The target was an Fe-S protein, and the binder was a 64-residue minibinder.

Target sequence: MPDQIIKTPCVGLCSTVFGDRVCRGCKRFHHEIVNWNSYGEAEKRAVWLRLEQLLVQVMTAKLEVFDADKLRWQLTQRKIRFVANQSEYCWAYQLIARGARVITNVEAYGFVLLPEFRCWTLPDLRDAIDREFFLLSDAHYERYIAPSFLRDALGA

Starting binder sequence: NSEIRKILEIELNITESILIFLYMKKEELEEEGDEEYEEIKKIIEKIIIFLKKIQKYLNKKLAQ

This is the structural model for those sequences.
Amino acid sequence: MPDQIIKTPCVGLCSTVFGDRVCRGCKRFHHEIVNWNSYGEAEKRAVWLRLEQLLVQVMTAKLEVFDADKLRWQLTQRKIRFVANQSEYCWAYQLIARGARVITNVEAYGFVLLPEFRCWTLPDLRDAIDREFFLLSDAHYERYIAPSFLRDALGA
Amino acid sequence: NSEIRKILEIELNITESILIFLYMKKEELEEEGDEEYEEIKKIIEKIIIFLKKIQKYLNKKLAQ
């Protein structure tokens, strides 16, 4: 029986407690956080897949991973947690999230910034990625989730 | 000299690994509650300052 331990995306600080409909940390919808422990494997995997797809969309607009093995090795050596079966672009996000203040040569970590971002500091890039990931998740909530709550509230 | 460059690259790698760890611990302490852990955060910051000086030196040597 594979009751897989699908770990929560939560990073310890959840802003939806204060009324946000999207967590600023993990980017899950509020109802997904509240219902996480009642979700089965399929629901948890669907949430993880959506978060991966949104993040990859943001990351591929900013950088190119040219050496995923080096990137994975660097994360392991720095003991930065990452989800091994996600895209290497999600791995790059974890490295930037944790290492933006330290990294001086991104090529040593297996990626390069796309031309329009090469003059950006990594902390500024990290903040832009996080903001865009949040906005993309919030836009998905507004497009697909908010209408269903309005429909339910009005009755059918 | 390629042997000296390899040594400098190893030292830079170790320095950056420690710096990333220290920044992660500092962020964790800030999220938990800032007043109770203020003394530990000060110590971490002093170590970060020292290691950033070492990082700057190593990057300068590797740029030559």
């Amino acid at each position: 029986m594979p009751d897989q331990i699908i770990k929560t995306p939560c990073v310890g600080l959840c802003s939806t407690v204060f009324g946000d409909r999207v967590c600023r940390g993990c980017k899950r919808f509020h109802h997904e956080i509240v219902n996480w422990n009642s979700y089965g494997e399929a629901e948890k995997r669907a949430v993880w897949l959506r978060l991966e797809q949104l993040l990859v969309q943001v990351m591929t607009a900013k950088l190119e991973v040219f050496d995923a093995d080096k990137l994975r090795w660097q994360l392991t050596q720095r003991k930065i947690r990452f989800v091994a079966n996600q895209s290497e672009y999600c791995w790059a996000y974890q490295l930037i999230a944790r290492g933006a203040r330290v990294i001086t040569n991104v090529e040593a970590y297996g990626f390069v910034l796309l031309p329009e971002f090469r003059c950006w500091t990594l902390p500024d890039l990290r903040d832009a990625i996080d903001r865009e990931f949040f906005l993309l998740s919030d836009a998905h909530y507004e497009r697909y989730i908010a209408p269903s709550f309005l429909r339910d509230a009005l009755g059918a | 000299n390629s042997e000296i460059r390899k040594i400098l690259e190893i030292e830079l790698n170790i320095t950056e690994s420690i710096l990333i760890f220290l920044y992660m611990k500092k962020e964790e302490l800030e999220e938990e509650g800032d007043e109770e852990y203020e003394e530990i955060k000060k110590i971490i910051e002093k170590i970060i300052i020292f290691l950033k000086k070492i990082q700057k030196y190593l990057n300068k040597k590797l740029a030559q």

All structures and binding effects described here were predictions drawn from computer models of the interface, not measurements.

## Variant 1

The starting design, which served as the initial reference, received p.Ile20Leu and p.Tyr23Phe in its first helix. Ile20 had packed against target Arg78, Ile80, Gly99 and Val102, and Tyr23 against target Arg101 and Val102. The modelled interface deteriorated. Phe23 kept the tyrosine's contacts, but Leu20 lost Gly99 and Val102, suggesting that its different branching fitted this surface less well.

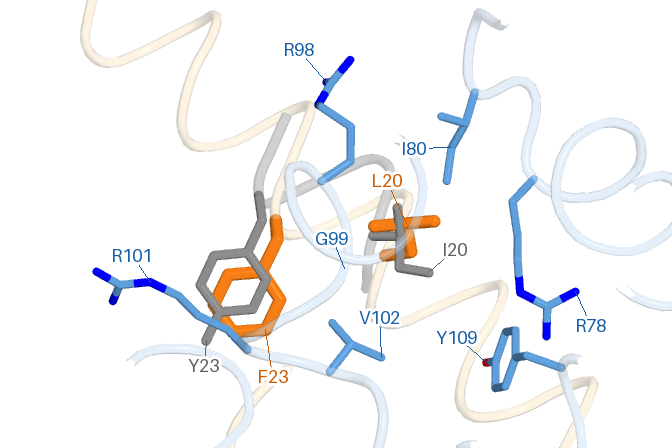
Close-up of p.Ile20Leu and p.Tyr23Phe near target Arg78, Ile80, Arg101 and Val102, with old side chains gray, new ones orange and target residues blue. The close-ups each come from a single predicted structure, whose polar contacts are dashed; some don't hold up in repeat predictions, and the text doesn't count them.

## Variant 2

Here p.Tyr23Phe was paired with p.Glu31Ala, which replaced a first-helix residue lacking any stable target contact. The pair was predicted to be harmless but no better, and the reference was retained. Phe23 again lay against target Arg101 and Val102, so the tyrosine hydroxyl appeared dispensable. Ala31 stayed clear of the target, while binder Glu16 gained a salt bridge and Ser17 a hydrogen bond to target Arg78.

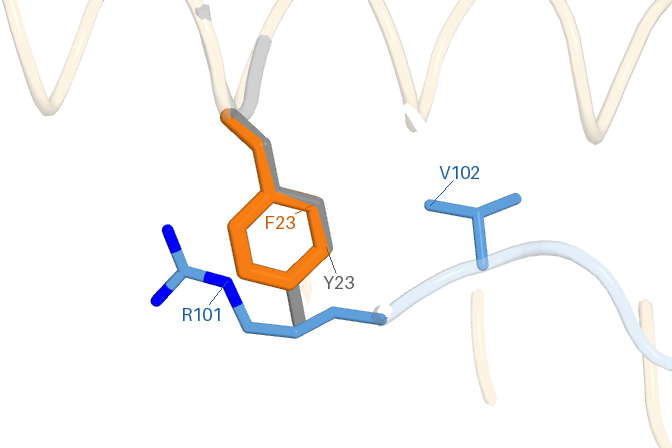
The p.Tyr23Phe substitution beside target Arg101 and Val102.

## Variant 3

The substitutions p.Leu19Met and p.Met24Leu exchanged two hydrophobic residues of the first helix, which had rested on target Val102 and Arg98, respectively. Predicted affinity was lower. No reliable binding mode emerged, leaving open whether side-chain shape mattered at one site or both.

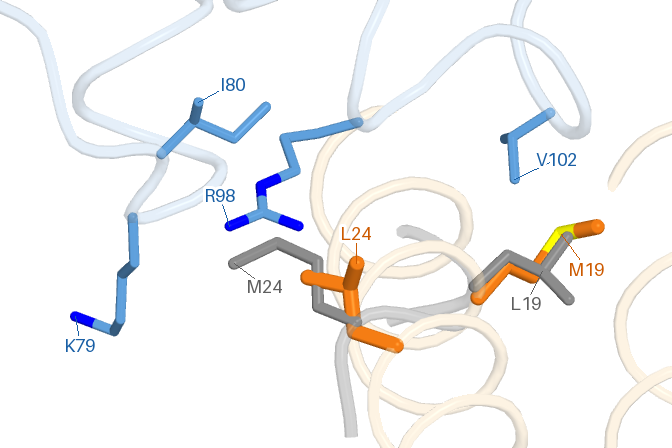
The p.Met24Leu and p.Leu19Met substitutions with target Ile80, Arg98 and Val102.

## Variant 4

This variant combined p.Glu16Gln with p.Ile20Leu. In the first helix, Glu16 had hydrogen-bonded to target Thr104 and Tyr109 and, like Ile20, touched target Val102. The modelled interface deteriorated, and the binder's placement was uncertain. Removing a negative charge near an arginine-rich surface may have contributed, although the leucine had also appeared in the less favorable variant 1.

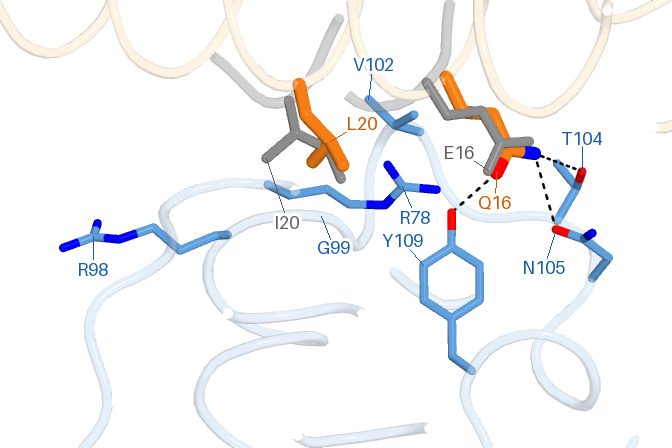
The p.Ile20Leu and p.Glu16Gln substitutions near target Arg78, Val102, Thr104 and Tyr109.

## Variant 5

With p.Leu19His and p.Glu27Arg, the binder's contact with target Val102 and its salt bridge from the first helix to target Arg98 were both altered. Predicted affinity fell sharply. The model gave no dependable arrangement, but a polar ring beside valine and a positive charge facing arginine were both plausible liabilities.

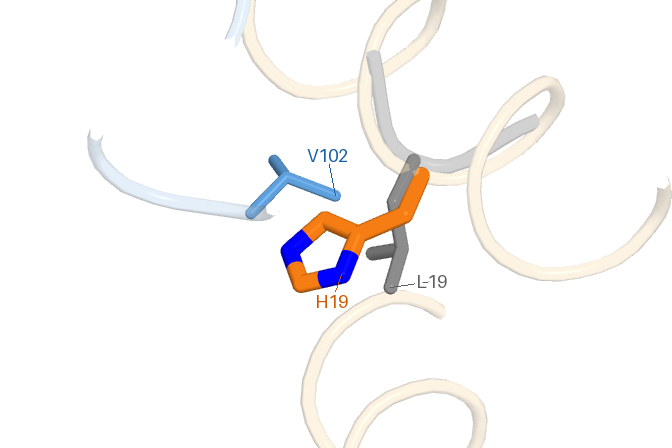
The p.Leu19His substitution beside target Val102.

## Variant 6

Next, p.Leu19Ile accompanied p.Gln55Ala. Leu19 had touched the target's Val102, and Gln55, in the second helix, had hydrogen-bonded to that residue's backbone. The combination was predicted to be very harmful, and the complex could not be modelled with confidence. Alanine's side chain cannot form that bond, and β-branched isoleucine may have fitted poorly, but their effects were not separated.

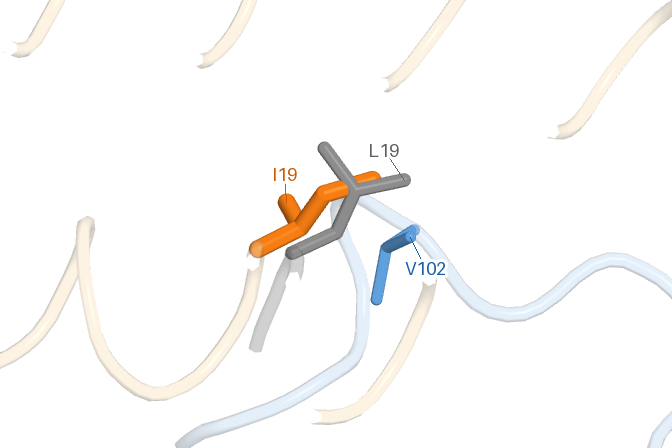
The p.Leu19Ile substitution next to target Val102.

## Variant 7

The substitutions p.Ile20Leu and p.Tyr23Asn replaced residues that had together covered target Arg78, Ile80, Gly99, Arg101 and Val102. The modelled interface deteriorated severely, with no well-defined position for the binder. Since variant 1 shared the leucine and suffered less, exchanging an aromatic ring for a small polar amide probably added to the loss.

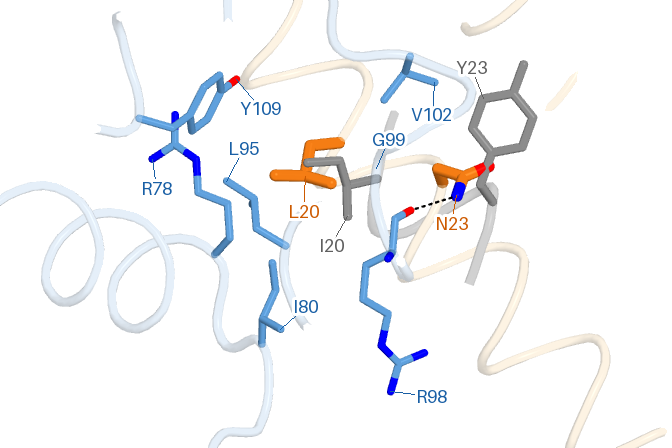
The p.Ile20Leu and p.Tyr23Asn substitutions with target Arg78, Ile80, Gly99 and Val102.

## Variant 8

In the first helix, p.Asn13Gln lengthened a residue that had hydrogen-bonded to target Arg78, while p.Leu19Val shortened one that had touched target Val102. Predicted affinity was much lower. Altered reach at either site could have been responsible, but the binding geometry was too uncertain to tell.

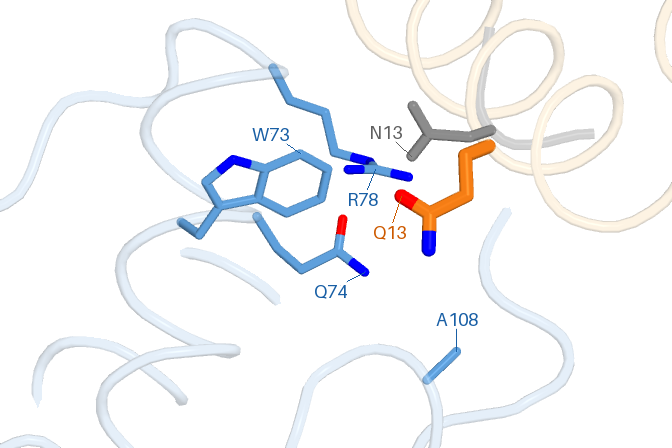
The p.Asn13Gln substitution near target Trp73, Gln74 and Arg78.

## Variant 9

Both p.Met24Phe and p.Glu27Asn affected partners of target Arg98, which Met24 had met through packing and Glu27 through a salt bridge. The pair was predicted to be harmful and yielded no trustworthy complex. Neutral asparagine could not preserve the charge pairing, and the rigid ring may have been harder to accommodate than methionine.

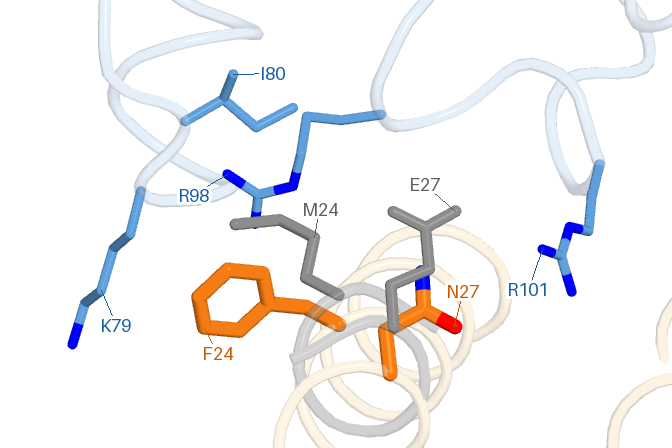
The p.Met24Phe and p.Glu27Asn substitutions with target Ile80, Arg98 and Arg101.

## Variant 10

The substitutions p.Asn13Asp and p.Ile20Phe were introduced together. Asn13 had hydrogen-bonded to target Arg78, and Ile20 had lain against that arginine and target Ile80, Gly99 and Val102. The modelled interface improved greatly, and this variant became the reference.

Asp13 formed a salt bridge and a backbone hydrogen bond with target Arg78, which also gained a salt bridge from binder Glu16 and a hydrogen bond from Ser17. Phe20 kept the isoleucine's contacts and additionally reached target Leu95, Arg98, Ile103 and Tyr109. The ring apparently occupied an underfilled hydrophobic pocket while the acid complemented the arginine at its edge, although neither substitution was tested alone.

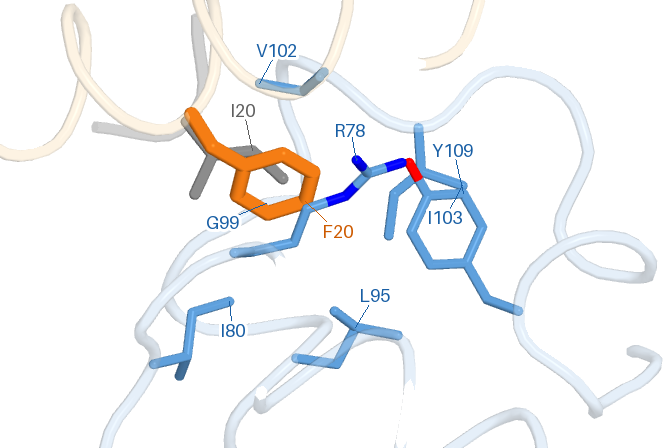
The p.Ile20Phe substitution among target Arg78, Ile80, Leu95, Val102, Ile103 and Tyr109.

## Variant 11

The new reference received p.Glu16Asn and p.Tyr23Leu. Glu16 had engaged target Arg78, Val102 and Tyr109, and Tyr23 had covered target Arg101 and Val102. Predicted affinity declined. Asn16 retained only Val102, Leu23 retained only Arg101, and binder Phe20 lost target Ile103. The smaller side chains probably left gaps and unmet polar partners that a new salt bridge from binder Glu45 to target Arg101 did not offset.

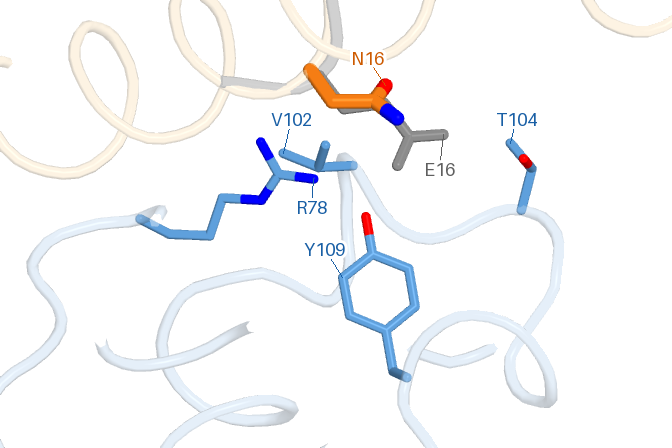
The p.Glu16Asn substitution with target Arg78, Val102, Thr104 and Tyr109.

## Variant 12

This variant carried p.Glu27Asp and p.Lys60Arg. In the reference, Glu27 had formed salt bridges with target Arg98 and Arg101, whereas Lys60, in the second helix, had made no lasting target contact. The pair was predicted to be helpful, and both were carried forward in a new reference.

Asp27 paired with Arg101 alone, Arg60 had no stable partner, and binder Lys26 no longer lay close to target Arg101. Relief of that repulsion may have outweighed the lost salt bridge, but the gain could not be assigned to either substitution.

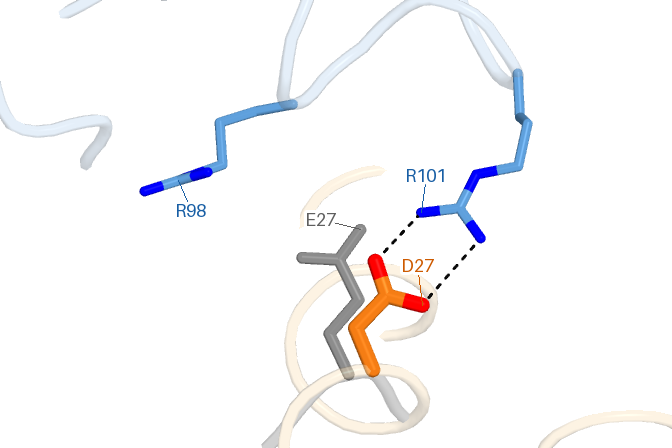
The p.Glu27Asp substitution beside target Arg98 and Arg101.

## Variant 13

Through p.Tyr23His and p.Asp27His, histidine replaced both the ring lying on target Arg101 and Val102 and the acid paired with Arg101. The modelled interface deteriorated markedly. His23 kept the packing partners, but His27 made no sustained contact. Binder Asp13 also lost its backbone hydrogen bond to target Arg78, while Gln55 gained packing against target Thor104's position. Loss of the charge pairing was a likely contributor, perhaps compounded by the smaller, more polar ring.

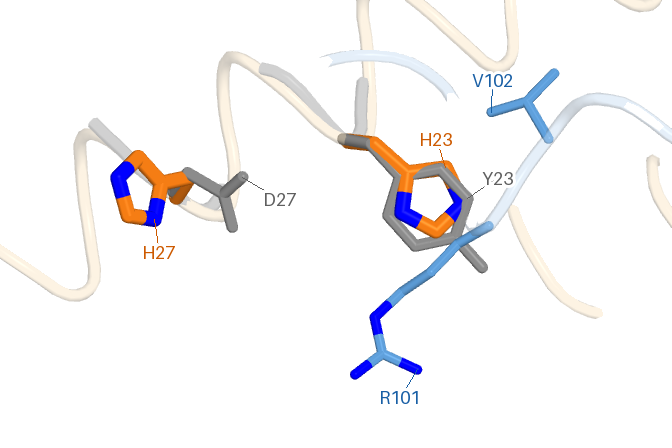
The p.Tyr23His and p.Asp27His substitutions with target Arg101 and Val102.

## Variant 14

The substitutions p.Ser17Asp, in the first helix, and p.Asn59His, in the second, replaced residues hydrogen-bonded to target Arg78 and Thr104, respectively. Predicted affinity was lower. Asp17 packed and formed a salt bridge with Arg78, and His59 added packing to the retained Thr104 bond. However, binder Glu16 lost its salt bridge to Arg78, suggesting that the extra acid competed with an existing partner.

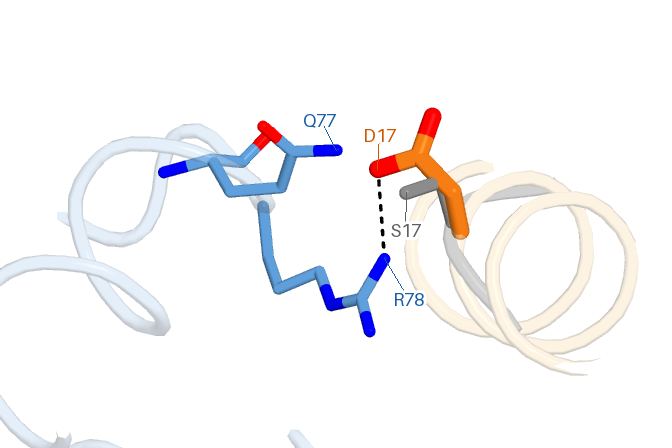
The p.Ser17Asp substitution beside target Gln77 and Arg78.

## Variant 15

Here p.Leu19Phe joined p.Tyr23Phe, changing two neighbors of target Val102. The predicted effect was strongly harmful, and no convincing bound orientation was found. Because Phe23 had been tolerated in variant 2, albeit in the starting background, crowding by Phe19 was the likelier cause.

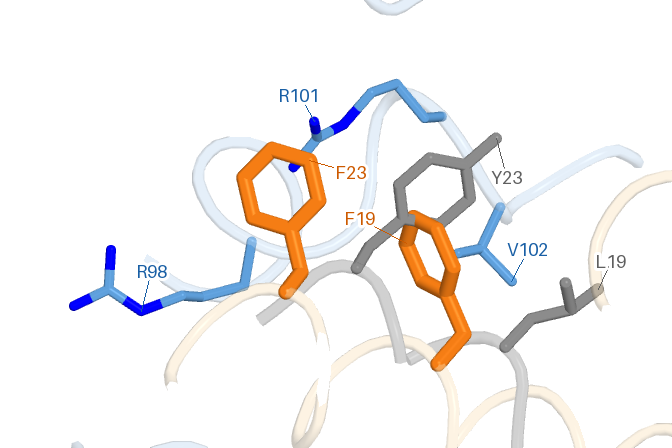
The p.Tyr23Phe and p.Leu19Phe substitutions near target Arg98, Arg101 and Val102, with the variant superimposed on the reference pose.

## Variant 16

This variant combined p.Asp13Glu with p.Glu31Thr. Asp13 had held target Arg78 through a salt bridge and a backbone hydrogen bond, while Glu31 had only grazed target Leu13. The modelled interface deteriorated. Glu13 kept the salt bridge but not the hydrogen bond, Thr31 had no stable contact, and binder Glu16 lost its pairing with Arg78. The longer acid may have disturbed the arrangement around that arginine.

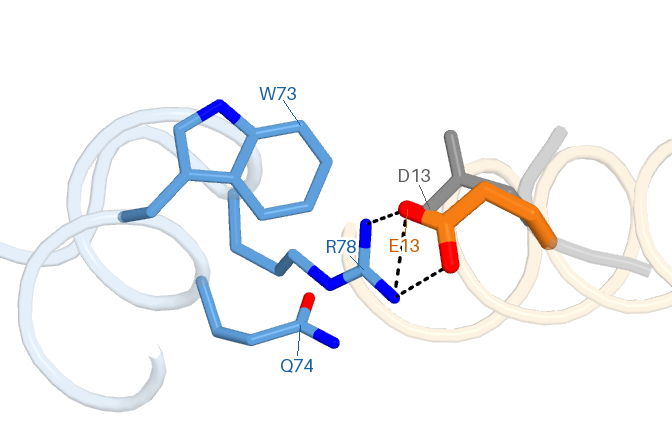
The p.Asp13Glu substitution near target Trp73, Gln74 and Arg78.

## Variant 17

The substitutions p.Asp13Ile and p.Phe20Trp replaced an acidic partner of target Arg78 and the ring in the adjacent pocket. Predicted affinity dropped steeply. Trp20 kept the pocket contacts and hydrogen-bonded to target Tyr109, but Ile13 did not engage the target. Binder Glu16 lost target Arg78, Val102 and Tyr109 and instead bonded to target Thr104, which Gln55 now also touched. Both the missing charge and the bulkier ring could have disrupted this network.

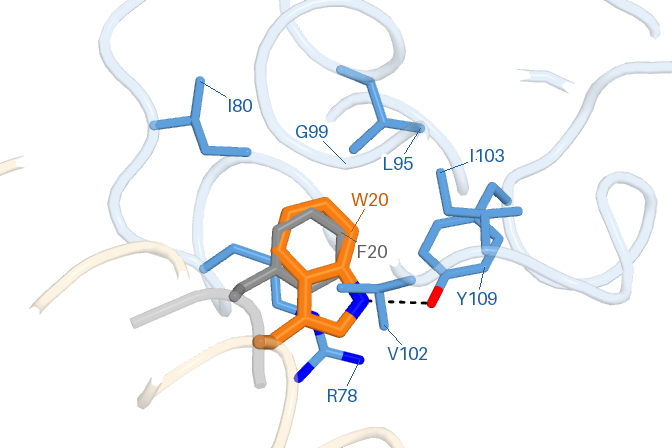
The p.Phe20Trp substitution among target Arg78, Ile80, Leu95, Val102 and Tyr109.

## Variant 18

Here p.Asp13Glu, at the contact with target Arg78, was paired with p.Tyr23Trp, at the contact with target Arg101 and Val102. The combination was predicted to be harmful. Trp23 reached no new partners, although binder Glu16 and Gln55 gained contacts with target Thr104. As in variant 16, Glu13 kept only its salt bridge and Glu16 lost its own, again suggesting that position 13 suited the shorter acid.

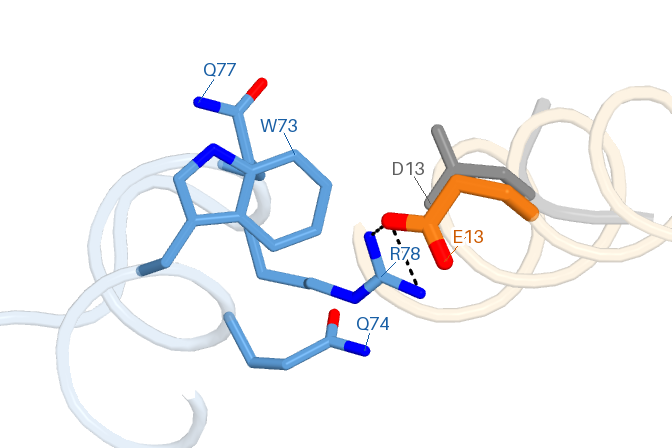
The p.Asp13Glu substitution with target Trp73, Gln74, Gln77 and Arg78.

## The final design

Variant 12 was the best overall, carrying p.Asn13Asp, p.Ile20Phe, p.Glu27Asp and p.Lys60Arg. Its interface was modelled with confidence, and its predicted affinity was far above that of the starting design.

Final binder sequence: NSEIRKILEIELDITESILFFLYMKKDELEEEGDEEYEEIKKIIEKIIIFLKKIQKYLNRKLAQ

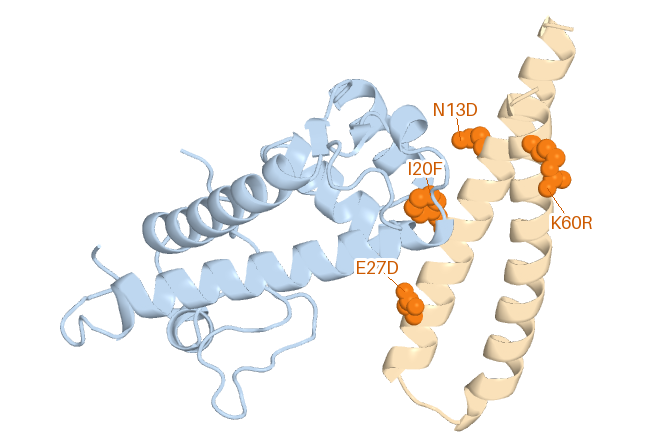
The whole final complex, with the target pale blue, the binder pale orange and side chains differing from the start as orange spheres.

The predictions favored a hydrophobic center flanked by well-placed acids, although paired substitutions made individual preferences inferential. On the binder's first helix, Phe20 filled the target pocket around Ile80, Leu95, Val102 and Tyr109, supported by Leu19, Met24 and a tyrosine, or probably phenylalanine, at position 23. Asp13, Glu16 and the small, neutral Ser17 engaged target Arg78, while Asp27 met target Arg101. From the second helix, polar Lys52 and Gln55 hydrogen-bonded to the backbone of target Arg101 and Val102, respectively, and Asn59 to target Thr104.

The predictions disfavored variants that replaced Leu19 or Met24, placed leucine or tryptophan at position 20, or removed the negative charge at positions 13, 16 or 27. Extra charge or bulk was not sufficient in itself: designs with a longer acid at 13, another acid at 17 or tryptophan at 20 all lost the Glu16 salt bridge to target Arg78 and had lower predicted affinity.